Engineer: The target is an anti-sigma factor antagonist from Streptosporangiaceae, possibly a single domain of it. The site is a mostly helical surface, and the binder is a nanobody, numbered sequentially rather than by an antibody scheme.

Target: MTTRLGVTVSHEATHTLVTLTGELDVISGERLSTVFGKLSEEGGTRLVVDASELTFCDSMGLRLLLEAHDRAVEAGGFMKLAGVRGVFRRILTVTGLHAAFPIYETLADALETLDD

Starting nanobody: QWQLVESGGGLVQAGGSLRLSCTASGFLDGVDILGWYRQTAGNEREWVAFIFDDGFTVYADSVKGRFTISRDNAKNTVYLQMNSLKPEDTAVYYCAAQTGSGLEVSWGQGTPVTVSS

Computed backbone of the complex, before any changes:
């Protein structure tokens, strides 16, 4: 396997969980872009992205996440980021883009907000 | 290494417009994100608008619909068109250039914008 990014989609009762594992960049991001496109076509607008196992994210990864966030919000939903840590947390902090997403330390924290 | 020079700031009445420019002297290859931040006294810099190398743009909620970011790669210049200005937009505006990892950020010196009521 030469795939550097694992993407898992779980359809839950109140949301869609997207779990990211590994490295998100321009090459691996094609898979994530396809997943987000399919979710958008299916009307999936209540997204929780678990990034706790994401070990790398570059500017193209940020671009994909921002576009998916905008699309979900425009459709009346949301995209919440959970498990933001390491290099990914540092990139979001340095860019100030941590303010562009609802961000939670853990998946459990993000899930607690879904009844709001 | 590049250096960023902002221009276009000044005093304007509420409801007015300003166009900020930021020109890079030097090499911009490897810069994936160009953007604008602003800072009021006693507060941290906050992001305003970013433009990615493929033209995708993102705006802070407080300026969405009023501000437009654009770039002219031939001139190594990024612009911020600010319309329908409010007194709350008063700040020092900074241009920023970032590499793909986002860990190397270069800042301009800032250009003050004052919006009077």
């Amino acid at each position: 396997m030469t795939t550097r990014l694992g993407v898992t989609v779980s359809h839950e009762a109140t949301h869609t969980l997207v779990t990211l594992t590994g490295e998100l960049d321009v090459i691996s991001g094609e898979r994530l872009s396809t997943v987000f496109g399919k979710l958008s076509e299916e009307g999936g607008t209540r997204l929780v992205v678990d990034a706790s196992e994401l070990t790398f994210c570059d500017s193209m990864g940020l671009r994909l996440l921002l576009e998916a966030h905008d699309r979900a919000v425009e459709a009346g939903g949301f995209m919440k980021l959970a498990g933001v840590r390491g290099v990914f947390r540092r990139i979001l902090t340095v860019t100030g883009l941590h303010a562009a997403f609802p961000i939670y330390e853990t998946l459990a924290d993000a899930l607690e907000t879904l009844d709001d | 290494q590049w250096q960023l020079v902002e221009s276009g700031g000044g005093l304007v009445q509420a409801g007015g417009s300003l166009r900020l420019s930021c020109t890079a002297s030097g090499f911009l290859d490897g810069v994936d994100i160009l953007g604008w931040y602003r800072q009021t006294a006693g507060n941290e810099r906050e992001w305003v608008a970013f433009i990615f190398d493929d033209g995708f743009t993102v705006y802070a909620d407080s300026v969405k619909g009023r501000f437009t970011i654009s770039r002219d790669n031939a001139k190594n210049t990024v612009y911020l068109q600010m319309n329908s200005l409010k007194p709350e937009d008063t700040a020092v505006y900074y241009c920023a250039a970032q590499t793909g990892s986002g860990l190397e950020v270069s800042w301009g010196q800032g250009t003050p914008v004052t919006v009077s009521s």

How do they meet?

Analyst: Every structure and binding outcome here comes from computation, not experiment. In the binder's CDR1, Asp32 and Ile33 meet target Ser59. In CDR2, Phe52, Asp54, Phe56 and Val58 cover target Arg63, Leu66 and Glu67, while Phe50 rests on target Leu97. Framework Tyr37 and Trp47 reach target Thr95, Leu97 and Ala100. In CDR3, Gln98, Gly100 and Leu103 meet target Thr95, Ser59 and Arg90 respectively. Each round is judged against the incumbent, the best design so far.

Engineer: In the model, does F52R+F56I tighten or loosen the complex?

Analyst: It loosens the modelled complex greatly. Both binder rings lie against target Arg63 and Leu66, and without them no reliable pose emerges. Arginine might repel Arg63, but the two changes cannot be separated.

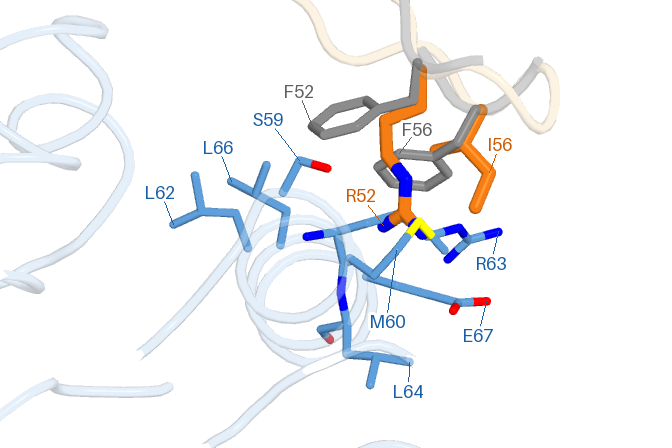
F52R+F56I laid onto the earlier pose near target Arg63, Leu66 and Glu67, with old side chains gray, new ones orange and target residues blue. Only one of the repeated predictions is pictured each time, with dashes for its possible hydrogen bonds; the description keeps to bonds found in a majority of the models.

Engineer: How would D54E change engagement with the target?

Analyst: It sharply weakens predicted engagement. Binder Asp54 forms a salt bridge with target Arg63, whereas the variant cannot be placed confidently. Glutamate keeps the charge, so its extra length may be the problem.

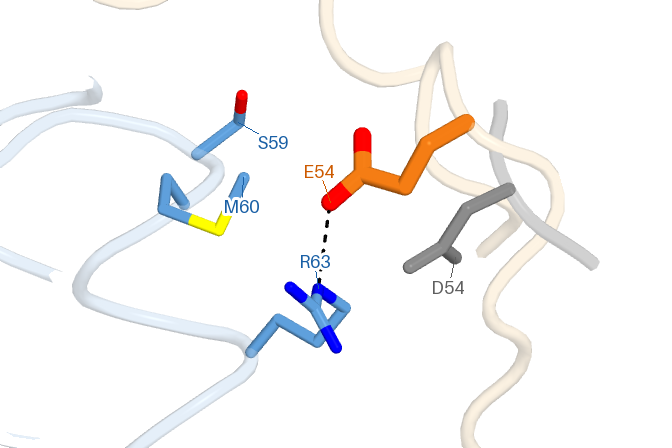
D54E beside target Ser59, Met60 and Arg63.

Engineer: Is D54Q an improvement or a regression?

Analyst: A predicted regression, with no dependable pose. Neutral glutamine cannot form the salt bridge to target Arg63. Both replacements suggest that a short acid fits best, though the contacts do not explain why glutamate fares worse.

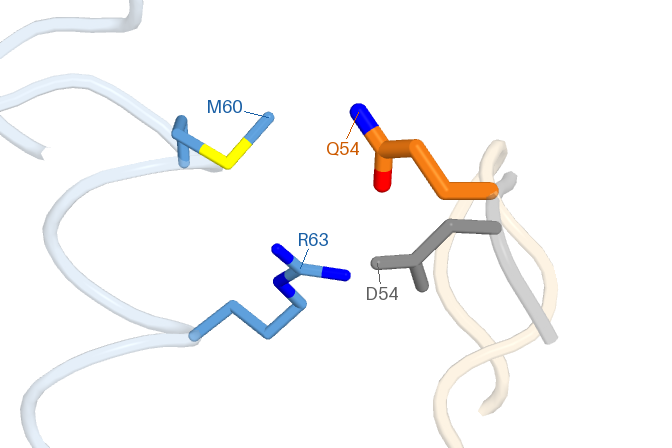
D54Q beside target Met60 and Arg63.

Engineer: Is binding gained or reduced with L103E?

Analyst: Neither; predicted binding is about the same, so the incumbent stays. Binder Leu103 leans on target Arg90, and glutamate makes a salt bridge there instead, apparently an even trade.

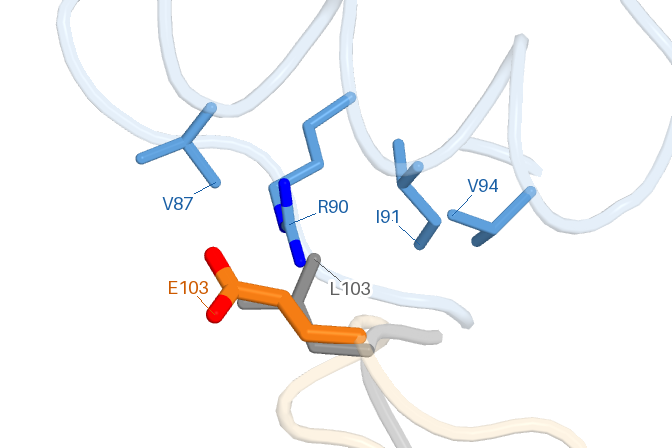
L103E near target Arg90, Ile91 and Val94.

Engineer: Does F52W+F56D undermine what the incumbent does well?

Analyst: Yes, severely, in the prediction. The binder's aromatic cover over target Arg63, Leu66 and Glu67 gives way to an uncertain pose. Tryptophan may crowd the helix, aspartate may repel Glu67, or both.

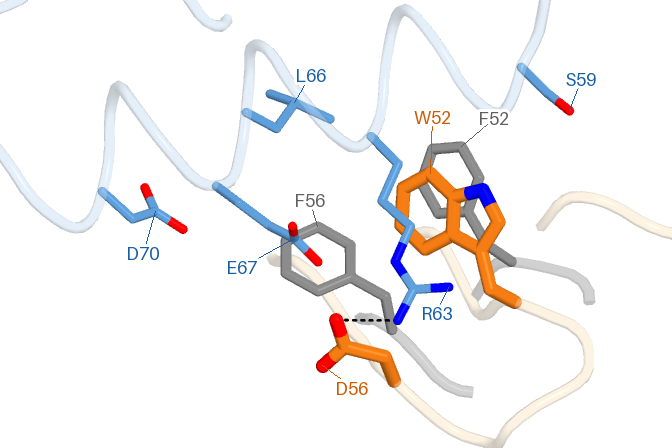
F52W+F56D near target Arg63, Leu66 and Glu67.

Engineer: Does F52Y tighten or loosen the complex?

Analyst: It loosens the computed complex, leaving no trustworthy pose. Tyrosine adds only a hydroxyl, which suggests that the binder ring's niche against target Arg63 and Leu66 poorly accommodates a polar tip.

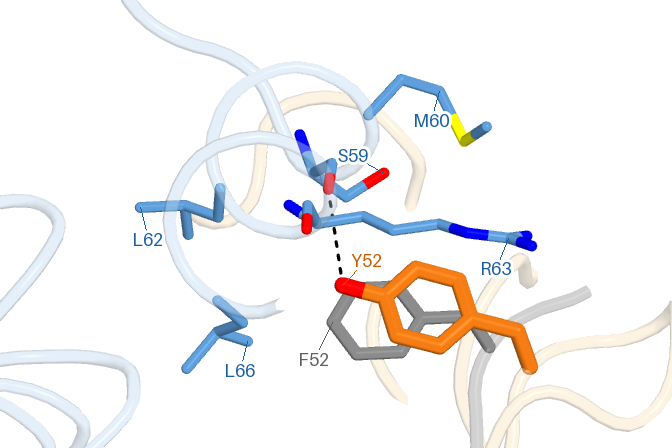
F52Y near target Leu62, Arg63 and Leu66.

Engineer: What would D32T+D54Y do to engagement?

Analyst: Predicted engagement is far weaker, and the placement is unresolved. The binder gives up the aspartates that hydrogen-bond to target Ser59 and pair with target Arg63. Earlier rounds make the loss of Asp54 a suspect, but threonine may contribute.

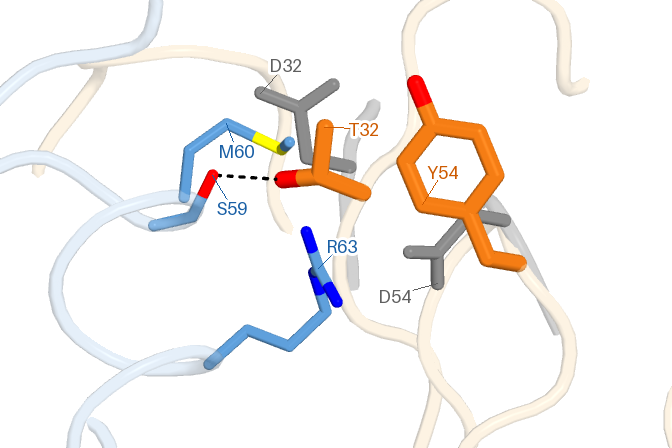
D32T+D54Y near target Ser59, Met60 and Arg63.

Engineer: Does D32E improve on the incumbent or fall behind it?

Analyst: It falls behind in predicted binding, without a settled pose. Binder Asp32 hydrogen-bonds to target Ser59, and a longer acid may overshoot that partner.

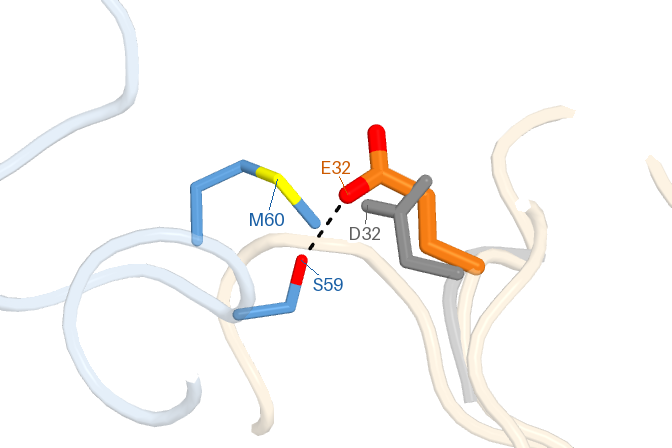
D32E beside target Ser59 and Met60.

Engineer: With I33T, is binding gained or reduced?

Analyst: Reduced, by the prediction. Binder Ile33 sits against target Ser59, while the variant's position is uncertain. Threonine keeps the branching but is smaller and more polar, so it probably fills that space less well.

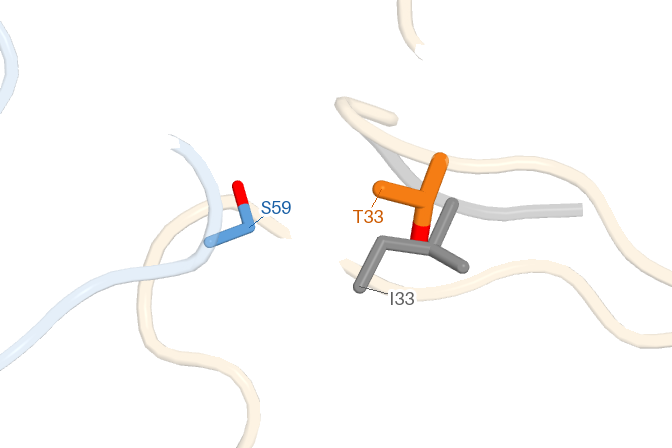
I33T beside target Ser59.

Engineer: Does I33S undermine the incumbent's hold?

Analyst: Yes, the modelled hold weakens, again with no clear pose. Serine offers even less nonpolar surface to target Ser59, supporting the idea that isoleucine's bulk matters.

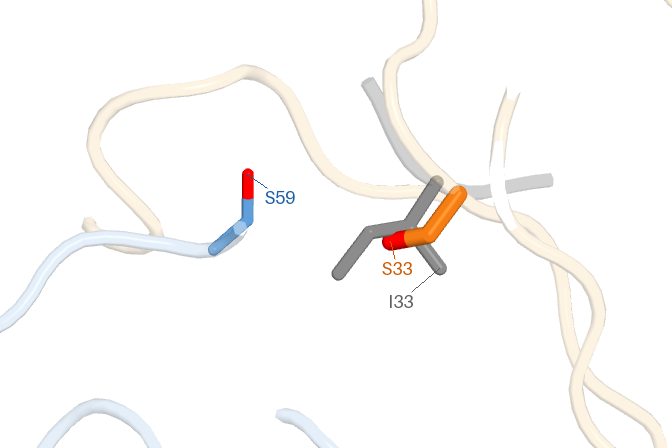
I33S beside target Ser59.

Engineer: Is the complex tighter or looser with D53G?

Analyst: Tighter in the model, and this becomes the incumbent. Neither residue at binder position 53 touches the target steadily, so contacts do not explain the gain. Glycine may let CDR2 bend more comfortably between Phe52 and Asp54.

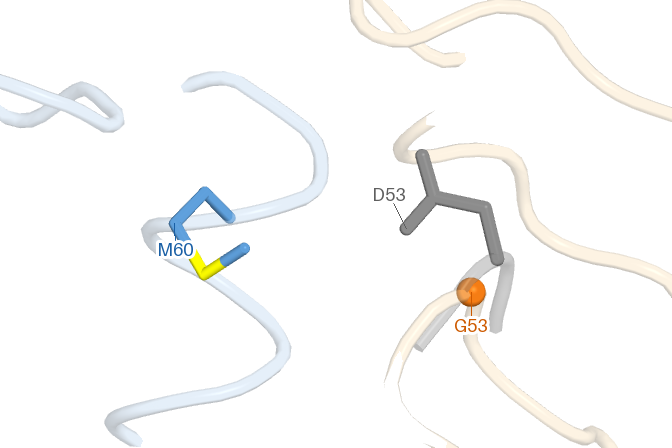
D53G near target Met60.

Engineer: With D53G carried forward, how would F52S+F56Y change engagement?

Analyst: It weakens predicted engagement. Both binder positions still touch target Arg63 but lose Leu66, while Tyr56 keeps target Glu67 and hydrogen-bonds to Asp70. The pose shifts: binder Tyr37, Trp47 and Phe50 pick up target Val94, Thr95 and Ser59 respectively, while binder Ile33, Trp47 and Leu103 lose target Ser59, Ala100 and Arg90. The new contacts apparently cannot repay the lost packing.

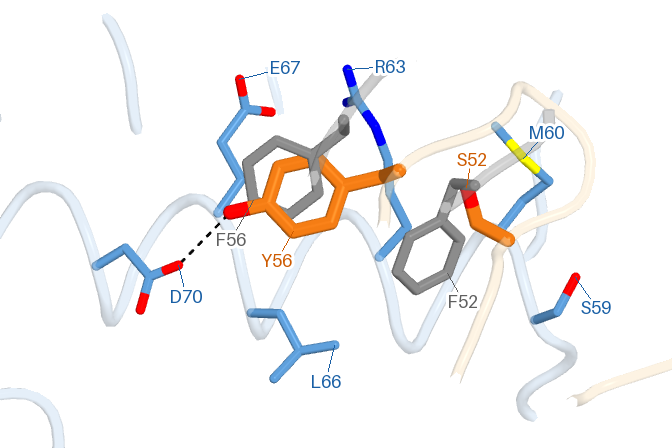
F52S+F56Y near target Arg63, Leu66, Glu67 and Asp70.

Engineer: Is V58W an improvement or a regression?

Analyst: A large predicted regression. Binder Val58 fits against target Leu66, but tryptophan yields no convincing pose, plausibly because it is too bulky.

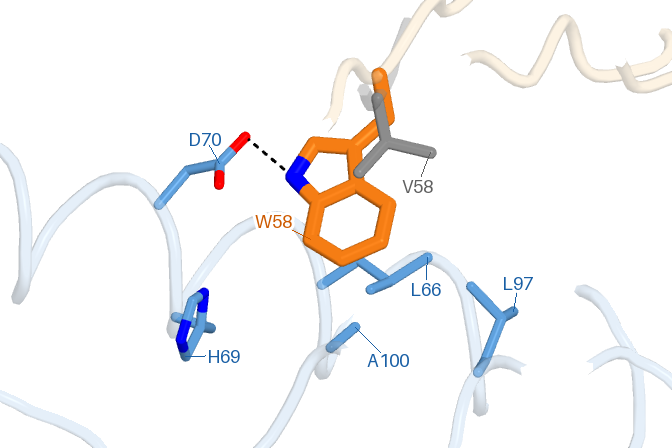
V58W near target Leu66, His69 and Asp70.

Engineer: Is binding gained or reduced with F52I+S101M?

Analyst: Predicted binding is much reduced, with no reliable placement. Binder Phe52 presses on target Arg63 and Leu66, whereas CDR3 Ser101 only grazes target Asp58, Ser59 and Ile91. Losing the ring is a plausible cause, but neither change is isolated.

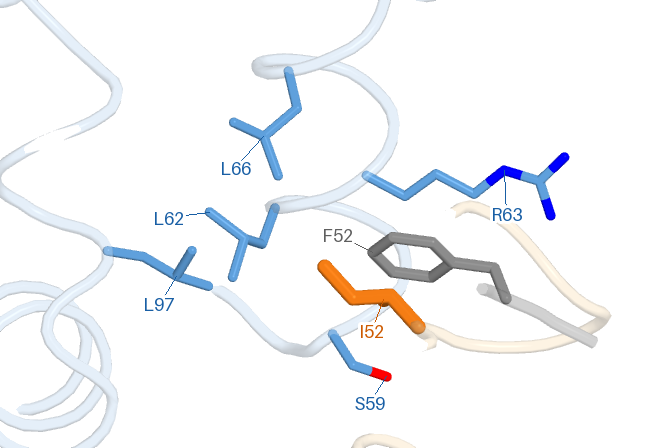
F52I near target Arg63, Leu66 and Leu97.

Engineer: Does F50T+S101E undermine what the incumbent does well?

Analyst: No, it builds on it in the prediction and becomes the incumbent. Binder Phe50 touches target Thr95 and Leu97 in the preceding design; threonine keeps only Leu97. Binder Glu101 makes no steady contact where serine brushes the target. These contacts alone do not explain the gain.

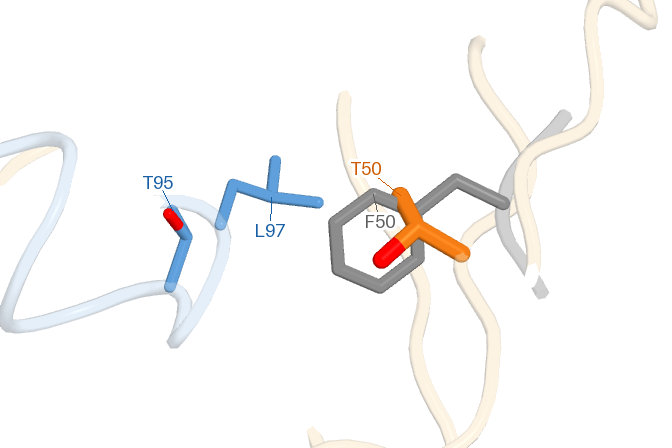
F50T beside target Thr95 and Leu97.

Engineer: Does E101S, restoring serine, tighten or loosen the complex?

Analyst: It tightens the modelled complex and is carried forward. Unlike glutamate, binder Ser101 lightly touches target Ile91, and the neighbouring Gly100 backbone gains a hydrogen bond to target Ser59. Glutamate may be unwelcome near target Asp58. This incumbent differs from the D53G design only by F50T, so that change helps by itself, perhaps by easing crowding.

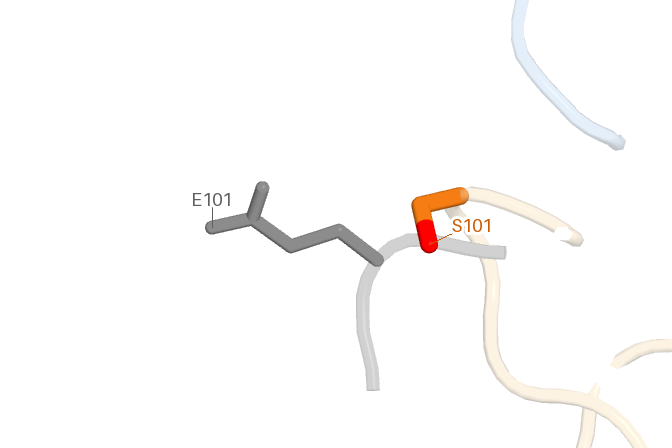
E101S, with no target residue close enough to draw.

Engineer: How would I33Q change engagement?

Analyst: It weakens predicted engagement. Glutamine swaps packing against target Ser59 for a hydrogen bond, but binder Asp32 loses its own bond to that serine. New contacts from binder Phe52 to target Ser59, and from binder Ser101 to the target's Phe56, apparently fall short. As with threonine and serine, a polar residue seems a poor substitute here.

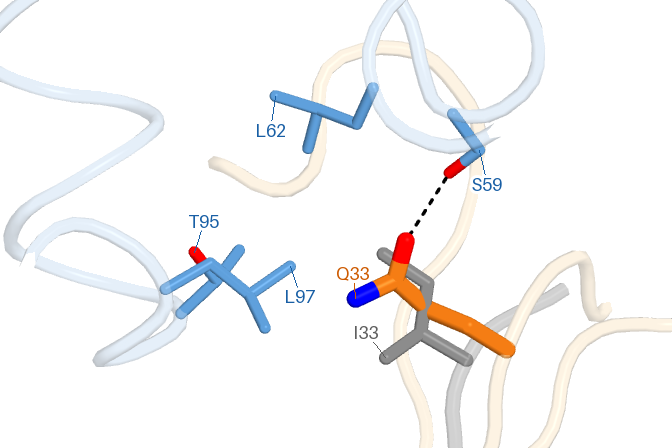
I33Q near target Ser59, Leu62, Thr95 and Leu97.

Engineer: Which design ranks highest overall?

Analyst: The one carrying F50T+D53G. Its predicted binding is far better than the start's, with moderate confidence in the modelled interface.

Final nanobody: QWQLVESGGGLVQAGGSLRLSCTASGFLDGVDILGWYRQTAGNEREWVATIFGDGFTVYADSVKGRFTISRDNAKNTVYLQMNSLKPEDTAVYYCAAQTGSGLEVSWGQGTPVTVSS

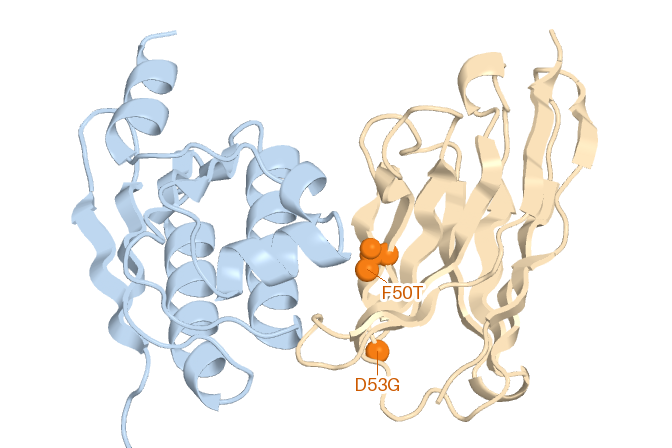
The whole final complex, with the target pale blue, the binder pale orange and side chains that differ from the start as orange spheres.

Engineer: What does this target want from a binder?

Analyst: The predictions favor nonpolar cover over the target's Arg63, Leu66 and Glu67 helix, from binder Phe52, Phe56 and compact Val58, with a short acid, Asp54, pairing with Arg63. At target Ser59, they favor binder Asp32 for hydrogen bonding, hydrophobic Ile33 for packing, and backbone bonds from Gly100.

Binder Tyr37 and Trp47 cover the target from Thr95 to Ala100, and binder Val105 meets target Val94, though no round varies these. The predictions also prefer small binder residues at 50, 53 and 101: threonine, glycine and serine. Position 103 accepts leucine or glutamate against target Arg90.

On the binder, they disfavor longer acids at 32 or 54, polar residues at 33, tryptophan at 58, and even an added hydroxyl at 52. The case for Phe56 is less direct, since it only changes alongside Phe52. A new hydrogen bond or salt bridge is no guarantee of better predicted binding when it costs existing packing.